Researcher: The target is a DUF2384 domain-containing protein from Xanthomonadaceae, and the sequence may be one domain of it.
Target sequence: MSDRDDWDRFVAAIATEWVDNPTTRKILQLTSDKDLAMAIWACLRSQSLEWMQRAVPVLDGARPIDMLSSESAKDKLRWVLISNPWW
Starting antibody Fv, heavy chain (HC) and light chain (LC), each numbered sequentially from its first residue: VH: EVQLVESGGGLVKPGGSLKLSCAASGFSLGALWSSWVRQTPEKRLEWVAMIDFNGSNKYYPDSVKGRFTISRDNAKNTLYLQMSSLRSEDTAMYYCARLLLGGVFEYWGQGTLVTVSS VL: DIQMTQSPASQSASLGESVTITCLASQTISDGVAWYQQKPGKSPQLLIYAANTLDDGVPSRFSGSGSGTKFSFKISSLQAEDFVSYYCQQGYRNPLTFGGGTKLEIK

Folding the sequences together gives this model.
Amino acid sequence: MSDRDDWDRFVAAIATEWVDNPTTRKILQLTSDKDLAMAIWACLRSQSLEWMQRAVPVLDGARPIDMLSSESAKDKLRWVLISNPWW
Amino acid sequence: EVQLVESGGGLVKPGGSLKLSCAASGFSLGALWSSWVRQTPEKRLEWVAMIDFNGSNKYYPDSVKGRFTISRDNAKNTLYLQMSSLRSEDTAMYYCARLLLGGVFEYWGQGTLVTVSS
Amino acid sequence: DIQMTQSPASQSASLGESVTITCLASQTISDGVAWYQQKPGKSPQLLIYAANTLDDGVPSRFSGSGSGTKFSFKISSLQAEDFVSYYCQQGYRNPLTFGGGTKLEIK
């Protein structure tokens, strides 16, 4: 089973939790990727926008917003969202 | 409405076994990490198990490792805790909880009481 | 394991006052702390996570601060319903651990 299959199942499971509010609109604007926006909202909620712009330890100090520039960087972000409960 | 409902608690003798269930509604358990947390009679909170979204990774503190097994049935939207070799210090209210990223317990159930006594 | 030392264990205060509860982590946890409220007979409820982020619907009189090893939780302008128990918790590293709790009592 591929990493893409795990991502697709995860996104399908959290899709019903997406809501239209000022925070989720900004997440979508920043990511330009609906599936990733839904995943960030499901995992971080009210902290979503701050988390995207903060250096985070689980990414070795990188900011999530700087990981949107390539599919390789986005794949690392996707993996963190589905596999790691720690900060 | 998000809801977590635990069941299966009761009185059991030391050395016994018990299986707890947690039925989720309003969200999918297959989405995020899920956990069991217990509260002792002294009101201490202790994390006792967590499981990832598809069941591939399970973690336990040393106090219960080898005695407790967390599992999930995503088709039934249900989380389980199989407890064996129970001890008096396992007496507690057992809560199931959903985790956010960063090890944060977002939603908690109402709890189910486990009493381990002779 | 990361030990969370929460103080005080109990605190008396009057309506309208402010109180601060402290948690010390035995090693750095960045901002990986959450704060929970527990009313008698109820399960804990999340108030604050990531040290200073209020959960949705939590009143603004609650706040959190800190980074590294020292964290503070403050309630400004205490209301009657605030005189319950509070817990800190670190989610930075396995095993997840809680502070010992603080019971807030009305004077």
């Amino acid at each position: 089973m591929s990493d893409r299959d795990d991502w697709d199942r995860f996104v399908a499971a959290i899709a019903t939790e997406w809501v239209d509010n000022p925070t989720t609109r900004k997440i979508l604007q920043l990511t330009s990727d609906k599936d990733l926006a839904m995943a960030i909202w499901a995992c971080l909620r009210s902290q979503s926008l701050e988390w995207m712009q903060r250096a985070v330890p689980v990414l070795d100090g990188a900011r999530p917003i700087d990981m949107l520039s390539s599919e390789s960087a986005k794949d690392k972000l996707r993996w963190v969202l589905i596999s790691n409960p720690w900060w | 409405e998000v809801q977590l409902v635990e069941s299966g608690g009761g009185l059991v003798k030391p050395g016994g076994s018990l299986k707890l269930s947690c039925a989720a509604s309003g969200f999918s358990l297959g989405a995020l990490w899920s956990s069991w947390v217990r509260q002792t009679p002294e009101k201490r909170l202790e994390w006792v198990a967590m499981i990832d979204f598809n069941g591939s990774n399970k973690y336990y503190p040393d106090s219960v490792k080898g005695r407790f097994t967390i599992s999930r049935d995503n088709a039934k939207n249900t989380l389980y805790l199989q407890m064996s070799s129970l001890r008096s210090e396992d007496t507690a209210m057992y809560y199931c909880a959903r985790l956010l990223l960063g090890g944060v317990f977002e939603y908690w159930g109402q709890g189910t009481l486990v009493t381990v006594s002779s | 394991d990361i030990q969370m030392t929460q103080s005080p264990a109990s605190q008396s205060a009057s309506l309208g006052e402010s109180v601060t509860i402290t948690c010390l982590a035995s090693q750095t946890i960045s901002d990986g702390v959450a704060w929970y409220q527990q009313k008698p007979g109820k399960s804990p409820q999340l108030l604050i996570y990531a040290a200073n982020t209020l959960d949705d619907g939590v009143p603004s009189r609650f706040s959190g601060s800190g980074s590294g090893t020292k964290f503070s939780f403050k309630i400004s302008s205490l209301q009657a319903e605030d005189f319950v128990s509070y817990y800190c918790q670190q989610g930075y590293r396995n095993p997840l651990t809680f502070g010992g709790g603080t019971k807030l009592e009305i004077k």
Every structure and every outcome discussed here comes from a structure prediction model; no assay has measured any of this binding. The first mutation is L100F in CDR-H3 of HC, which swaps leucine for a larger, aromatic side chain. How does the variant compare with the starting design?

Modeller: It is expected to be a weaker binder, so the starting design stays the incumbent. There, HC L100 lies against the target's R45. The model doesn't settle on a reliable placement for F100, so there are no new contacts to compare. The extra bulk may be hard to fit at this spot, but that is only an inference.

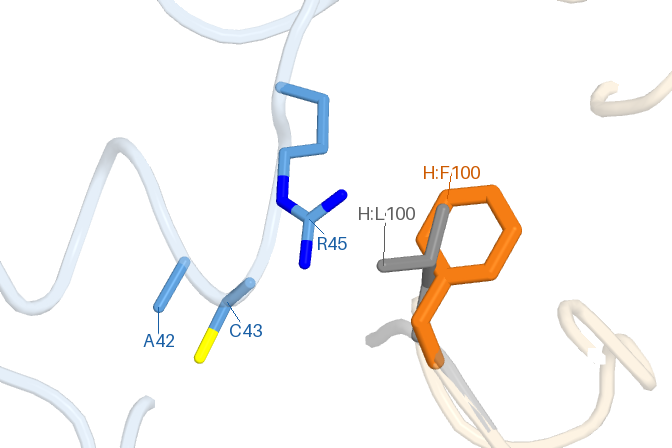
HC L100F near target residues A42, C43 and R45, with the old side chain in gray, the new one orange and the target's residues blue. Here and below, any dashes link polar atoms that lie close in one sampled model; the text follows the consensus of the predictions, so the two can differ.

Researcher: Now F27L, in CDR-H1 of HC. This one goes the other way, from an aromatic ring to a smaller aliphatic chain. What happens to the ranking?

Modeller: Predicted affinity increases, and F27L is carried forward as part of the new incumbent. The contacts don't say why. F27 only grazes the target's E17, and L27 does the same, so the gain can't be traced to anything visible at the interface.

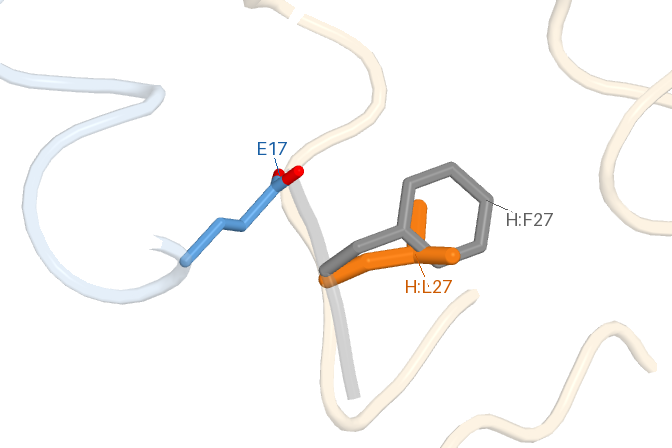
HC F27L beside the target's E17.

Researcher: Staying in CDR-H1 of HC, consider L32Y. Tyrosine is bigger than leucine and brings a hydroxyl group. Does the variant overtake the incumbent?

Modeller: No, it is far less likely to bind, by the model, and L32 is kept. In the incumbent, L32 rests on the target's F10, one greasy side chain against another. Y32 gives that up. It sits against I14 and E17 instead and hydrogen-bonds to E17 and R45, while HC L101 gains contact with W51. So the variant loses badly despite new hydrogen bonds. One likely reason is that this patch of the target rewards a purely hydrophobic side chain more than a partly polar one.

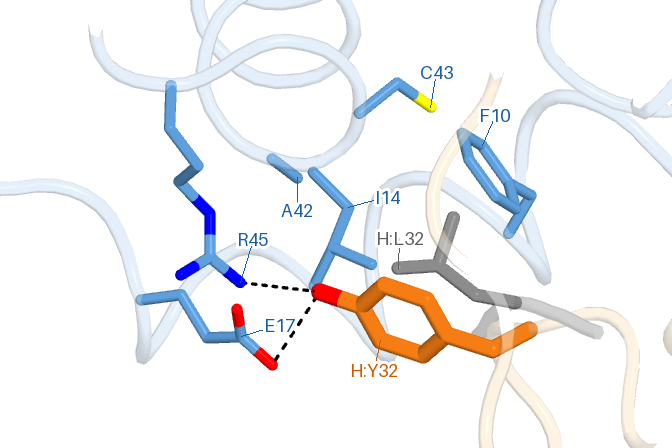
HC L32Y among target residues F10, I14, E17, A42, C43 and R45.

Researcher: On to the light chain. G91 is in CDR-L3, and glycine has no side chain at all. What does G91N do?

Modeller: The variant is much inferior by the score, and the incumbent keeps its glycine. Residue 91 itself has little to show: G91 brushes the target's W86, and N91 brushes W86 and W87. The larger changes are elsewhere. HC E106 loses its salt bridge with R45, LC Y49 loses its hydrogen bond to the backbone of L44, and LC T53 no longer rests on S46. In return, HC L101 touches W51 and HC Y107 hydrogen-bonds to R45. Perhaps a side chain at 91 disturbs how the neighbouring loops settle.

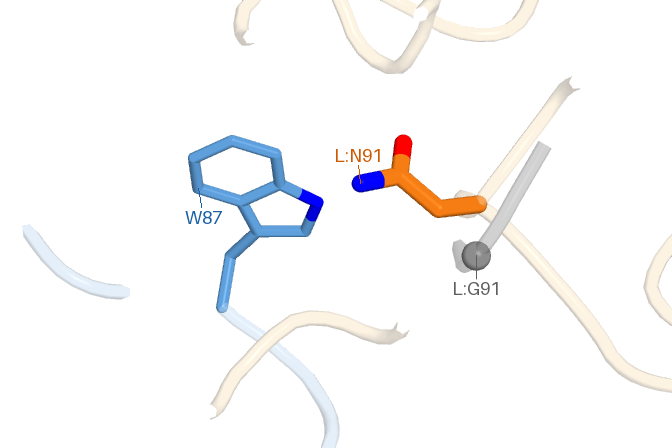
LC G91N close to the target's W87.

Researcher: Asparagine is polar. G91M puts a flexible, hydrophobic side chain at the same position. Is the result any different?

Modeller: This variant is also expected to be a weaker binder than the incumbent, so G91 remains. M91 finds no lasting partner on the target. Again the E106–R45 salt bridge and the Y49 bond to the L44 backbone disappear, and HC F53 leaves D6. There are gains too: the backbone of HC S28 hydrogen-bonds to E17, HC R98 bonds to the backbone of A42, and HC L101 meets W51. Since a polar and a greasy side chain both do poorly, size looks like a better explanation than polarity.

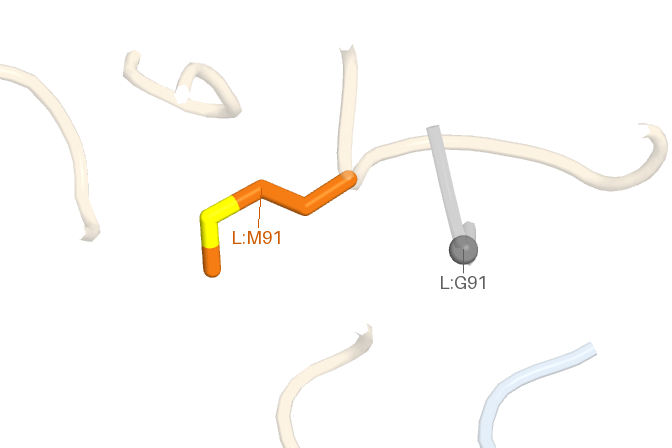
LC G91M, with no target residue close enough to be drawn.

Researcher: Back in CDR-H1 of HC, W33I replaces a large aromatic side chain with a smaller aliphatic one. How does that rank?

Modeller: Predicted affinity decreases, and W33 is retained. W33 covers the target's S83 and P85, whereas I33 reaches only N84. The whole binder also shifts on the target: HC S28 leaves A13, F53 leaves D6 and L101 leaves C43, while L32 picks up A42, and S28 and R98 form new hydrogen bonds to E17 and to the backbone of A42. A reasonable inference is that isoleucine is too small to fill the tryptophan's place.

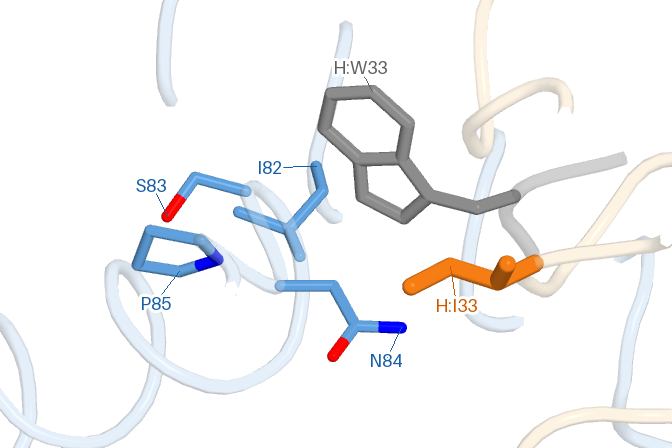
HC W33I near target residues I82, S83, N84 and P85.

Researcher: T53S in CDR-L2 of LC is a much subtler mutation. Serine keeps the hydroxyl and drops only a methyl group. Does the model notice?

Modeller: It does: the variant is less likely to bind, by the model, and threonine stays. T53 rests on the target's S46 and Q47 and hydrogen-bonds to Q47. S53 holds no stable contact with the target, and LC Y49 loses its bond to the L44 backbone as well. Because serine could still hydrogen-bond, the missing methyl group probably matters, perhaps by helping to hold residue 53 against the target.

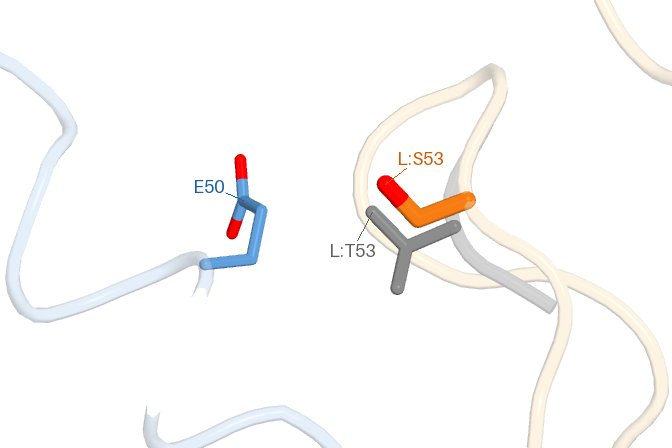
LC T53S near the target's E50, with the old binder laid onto the new pose.

Researcher: A31G, in CDR-H1 of HC, also removes a single methyl group. Does it go the same way?

Modeller: It goes the opposite way. The variant is expected to be a stronger binder, and A31G joins F27L in the incumbent. A31 sits against the target's A13 and I14. G31 makes only glancing contact with those two and with F10. Less contact and a better ranking don't fit together in any obvious way, so the contacts leave this gain unexplained.

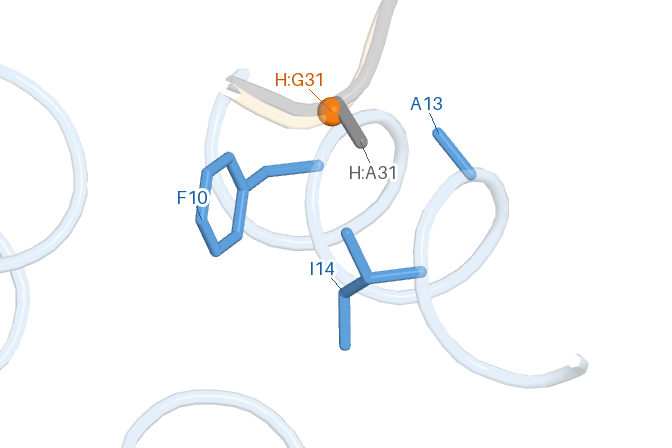
HC A31G beside target residues F10, A13 and I14.

Researcher: Next, L101M in CDR-H3 of HC, one hydrophobic side chain for another. Which is preferred?

Modeller: Neither: the two are level by the score, so the incumbent keeps leucine. Both residues share a backbone-to-backbone hydrogen bond with the target's C43 and lie against C43, L44, L81 and W87. M101 adds W51 and V80. Meanwhile W33 loses S83, M50 loses P85 and L100 loses C43, all on HC. The gains and losses may roughly cancel, and similar greasy character at 101 would fit a tie.

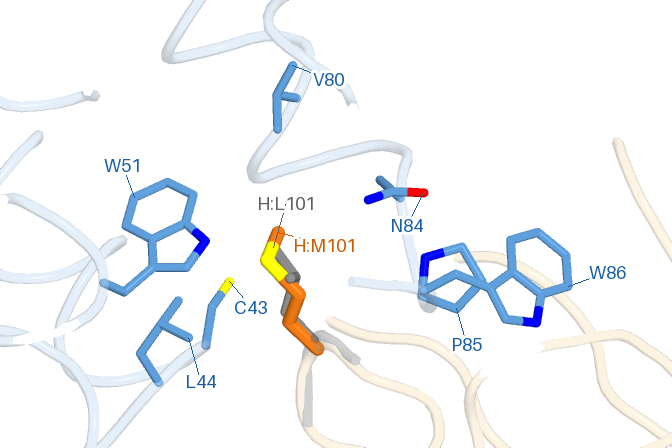
HC L101M among target residues C43, L44, W51, V80, N84, P85 and W86.

Researcher: D31S, in CDR-L1 of LC, removes a negative charge and leaves a small hydroxyl. What does that do to the prediction?

Modeller: The variant is superior by the score, and D31S is carried forward. D31 forms a salt bridge with the target's R54, but it also sits close to E50, which has the same negative charge. S31 hydrogen-bonds to R54 and W87 instead. So a salt bridge is lost and the ranking still improves; relief from the repulsion near E50 is a plausible reason.

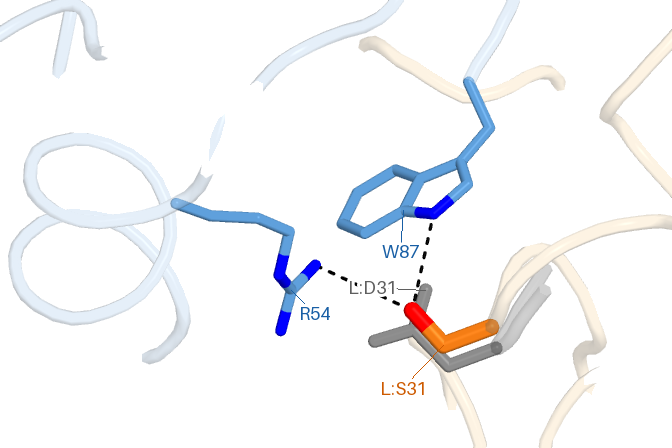
LC D31S beside the target's R54 and W87.

Researcher: Methionine was tolerated at HC 101. What about L101K, which is also long but carries a positive charge?

Modeller: Predicted affinity decreases sharply, and L101 stays. K101 keeps the backbone bond with C43 and still touches that residue, but it no longer lies against L44 and L81. It hydrogen-bonds to the backbone of V80 and N84 instead. HC W33 loses S83, M50 loses P85, and LC S31 trades its hydrogen bond to W87 for packing. The likely problem is a charged group in a greasy pocket, which the new hydrogen bonds don't appear to repay.

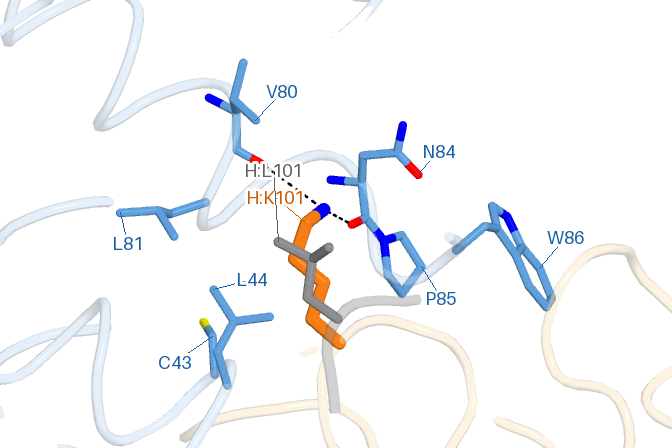
HC L101K among target residues C43, L44, V80, L81, N84, P85 and W86.

Researcher: Return to LC G91. G91I offers a side chain that is branched and hydrophobic. Does that suit the position?

Modeller: The variant is expected to be a far weaker binder, so glycine holds its place. In the present incumbent, G91 shares a backbone-to-backbone hydrogen bond with the target's W87. I91 loses it and only skims W87. On HC, L32 leaves C43, M50 leaves P85 and Y59 leaves W86, while LC Y49 gains a bond to S46. The added bulk may keep the backbone from coming close enough to W87.

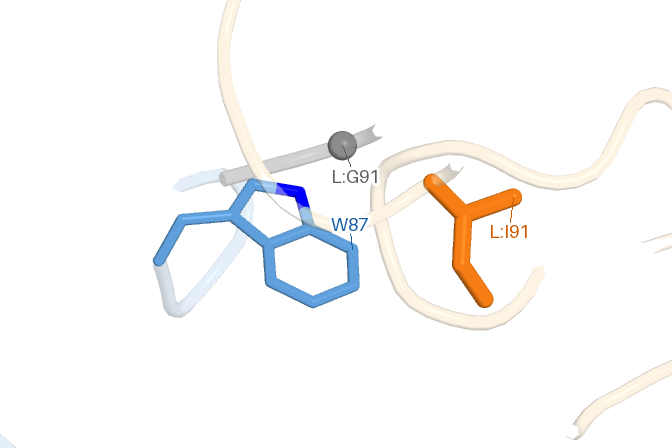
LC G91I close to the target's W87.

Researcher: And G91R, with a long, positively charged side chain?

Modeller: Much less likely to bind, by the model, so the incumbent is unchanged. The prediction gives no dependable placement for R91, which means its contacts can't be read. The result does fit the other three substitutions here, since each of them also puts a side chain where glycine has none.

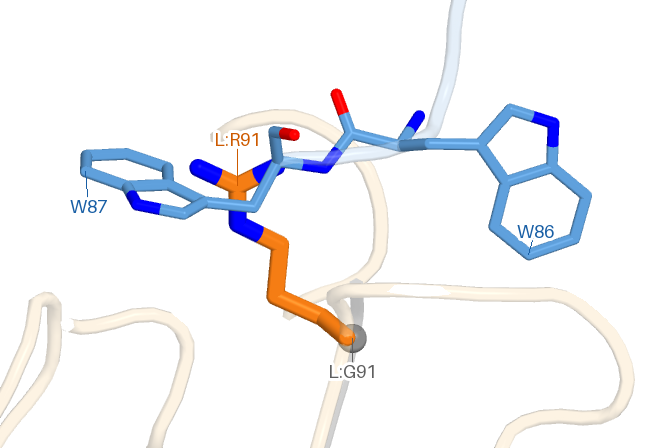
LC G91R near the target's W86 and W87, with the variant laid onto the earlier design's pose.

Researcher: Right beside it in CDR-L3 is LC Y92. Y92N replaces a large aromatic side chain with a small polar one. Where does it land?

Modeller: Above the incumbent: predicted affinity increases, and Y92N is carried forward. Y92 lies against the target's W87, while N92 only skims W86 and W87. LC S30 gains a hydrogen bond to R54, which may help, but the lost packing would suggest the opposite result. The contacts at 92 don't account for the gain.

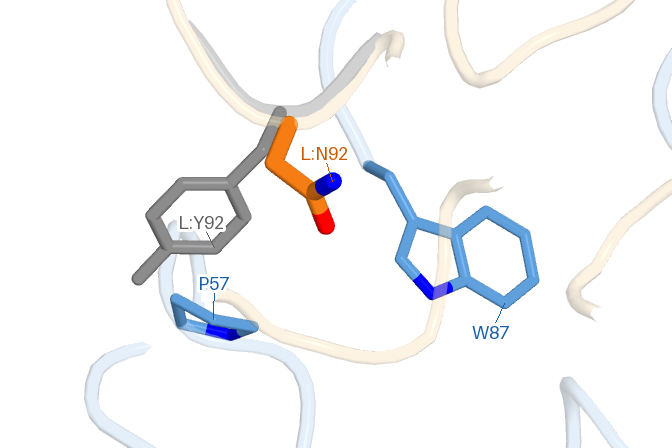
LC Y92N near the target's P57 and W87.

Researcher: One residue further on, R93G removes a whole charged side chain from LC. Is anything lost?

Modeller: Almost nothing, by the score: the variant and the incumbent are about equal, and R93 stays. Arginine and glycine each make only slight contact with the target's W86. A side chain that does so little at the interface would not be missed, which fits the tie.

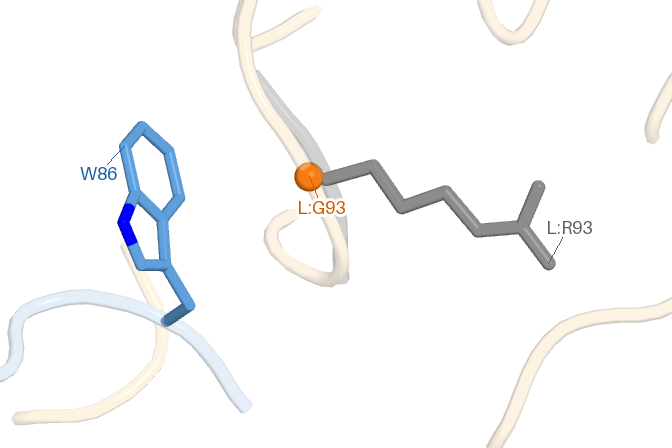
LC R93G beside the target's W86.

Researcher: Y49Q is in the LC framework, not in a CDR. Glutamine can still hydrogen-bond but has no ring. Is that enough?

Modeller: It isn't; the variant is far inferior by the score, and Y49 is kept. Y49 hydrogen-bonds to the backbone of the target's L44, S46 and Q47 and lies against Q47. Q49 keeps the contact with Q47 but has a single hydrogen bond, to S46. HC M50 also leaves P85, HC Y59 leaves W86 and LC S30 loses R54, while HC L101 gains W51 and P85. Glutamine probably can't replace the tyrosine's set of bonds.

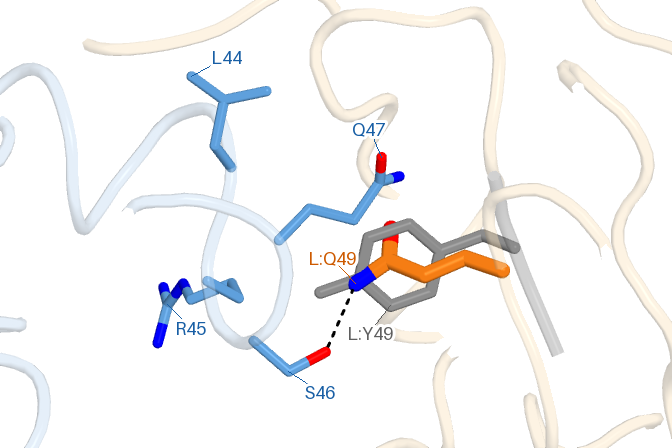
LC Y49Q among target residues L44, R45, S46 and Q47.

Researcher: So which design stands as the overall best, and how far is it from the start?

Modeller: It is the incumbent with HC F27L/A31G and LC D31S/Y92N, and it is expected to be a far stronger binder than the starting design.
Final design: VH: EVQLVESGGGLVKPGGSLKLSCAASGLSLGGLWSSWVRQTPEKRLEWVAMIDFNGSNKYYPDSVKGRFTISRDNAKNTLYLQMSSLRSEDTAMYYCARLLLGGVFEYWGQGTLVTVSS VL: DIQMTQSPASQSASLGESVTITCLASQTISSGVAWYQQKPGKSPQLLIYAANTLDDGVPSRFSGSGSGTKFSFKISSLQAEDFVSYYCQQGNRNPLTFGGGTKLEIK

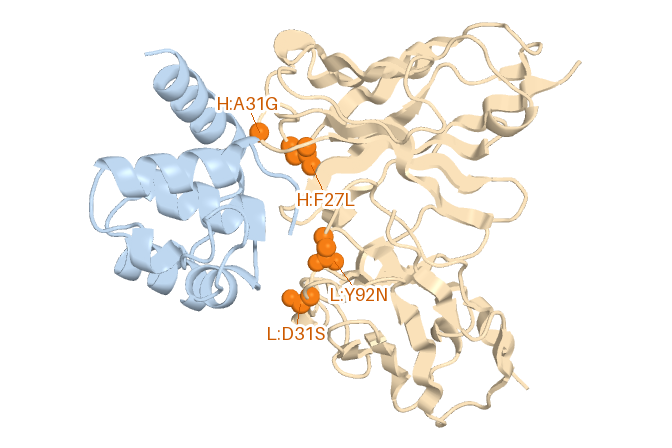
The whole final complex, with the target pale blue, the binder pale orange and the side chains that differ from the start shown as orange spheres.

Researcher: What does this target want from a binder?

Modeller: The predictions favor a greasy centre on HC. Position 32 wants leucine, against F10 and C43, and tyrosine does badly there. Position 33 wants the broad tryptophan over S83 and P85. Position 101 accepts leucine or methionine but not lysine, and at 100 leucine is preferred to phenylalanine.

Researcher: And on LC?

Modeller: Keep Y49 for its bonds to the backbone of L44, S46 and Q47, and T53 for its hold on S46 and Q47. Leave 91 as glycine, since asparagine, methionine, isoleucine and arginine all rank lower. At 31, serine is favored over aspartate, probably because E50 is near. R93 seems free to change.

Researcher: What remains uncertain?

Modeller: The gains from HC F27L and A31G and from LC Y92N have no clear explanation in the contacts, so they are better treated as results for these positions than as general rules. The salt bridges from HC R98 to E17 and from HC E106 to R45 look worth keeping, but no variant changes either residue directly. The things to avoid are a side chain at LC 91, a charge at HC 101, and giving up hydrophobic contact at HC 32 for new hydrogen bonds.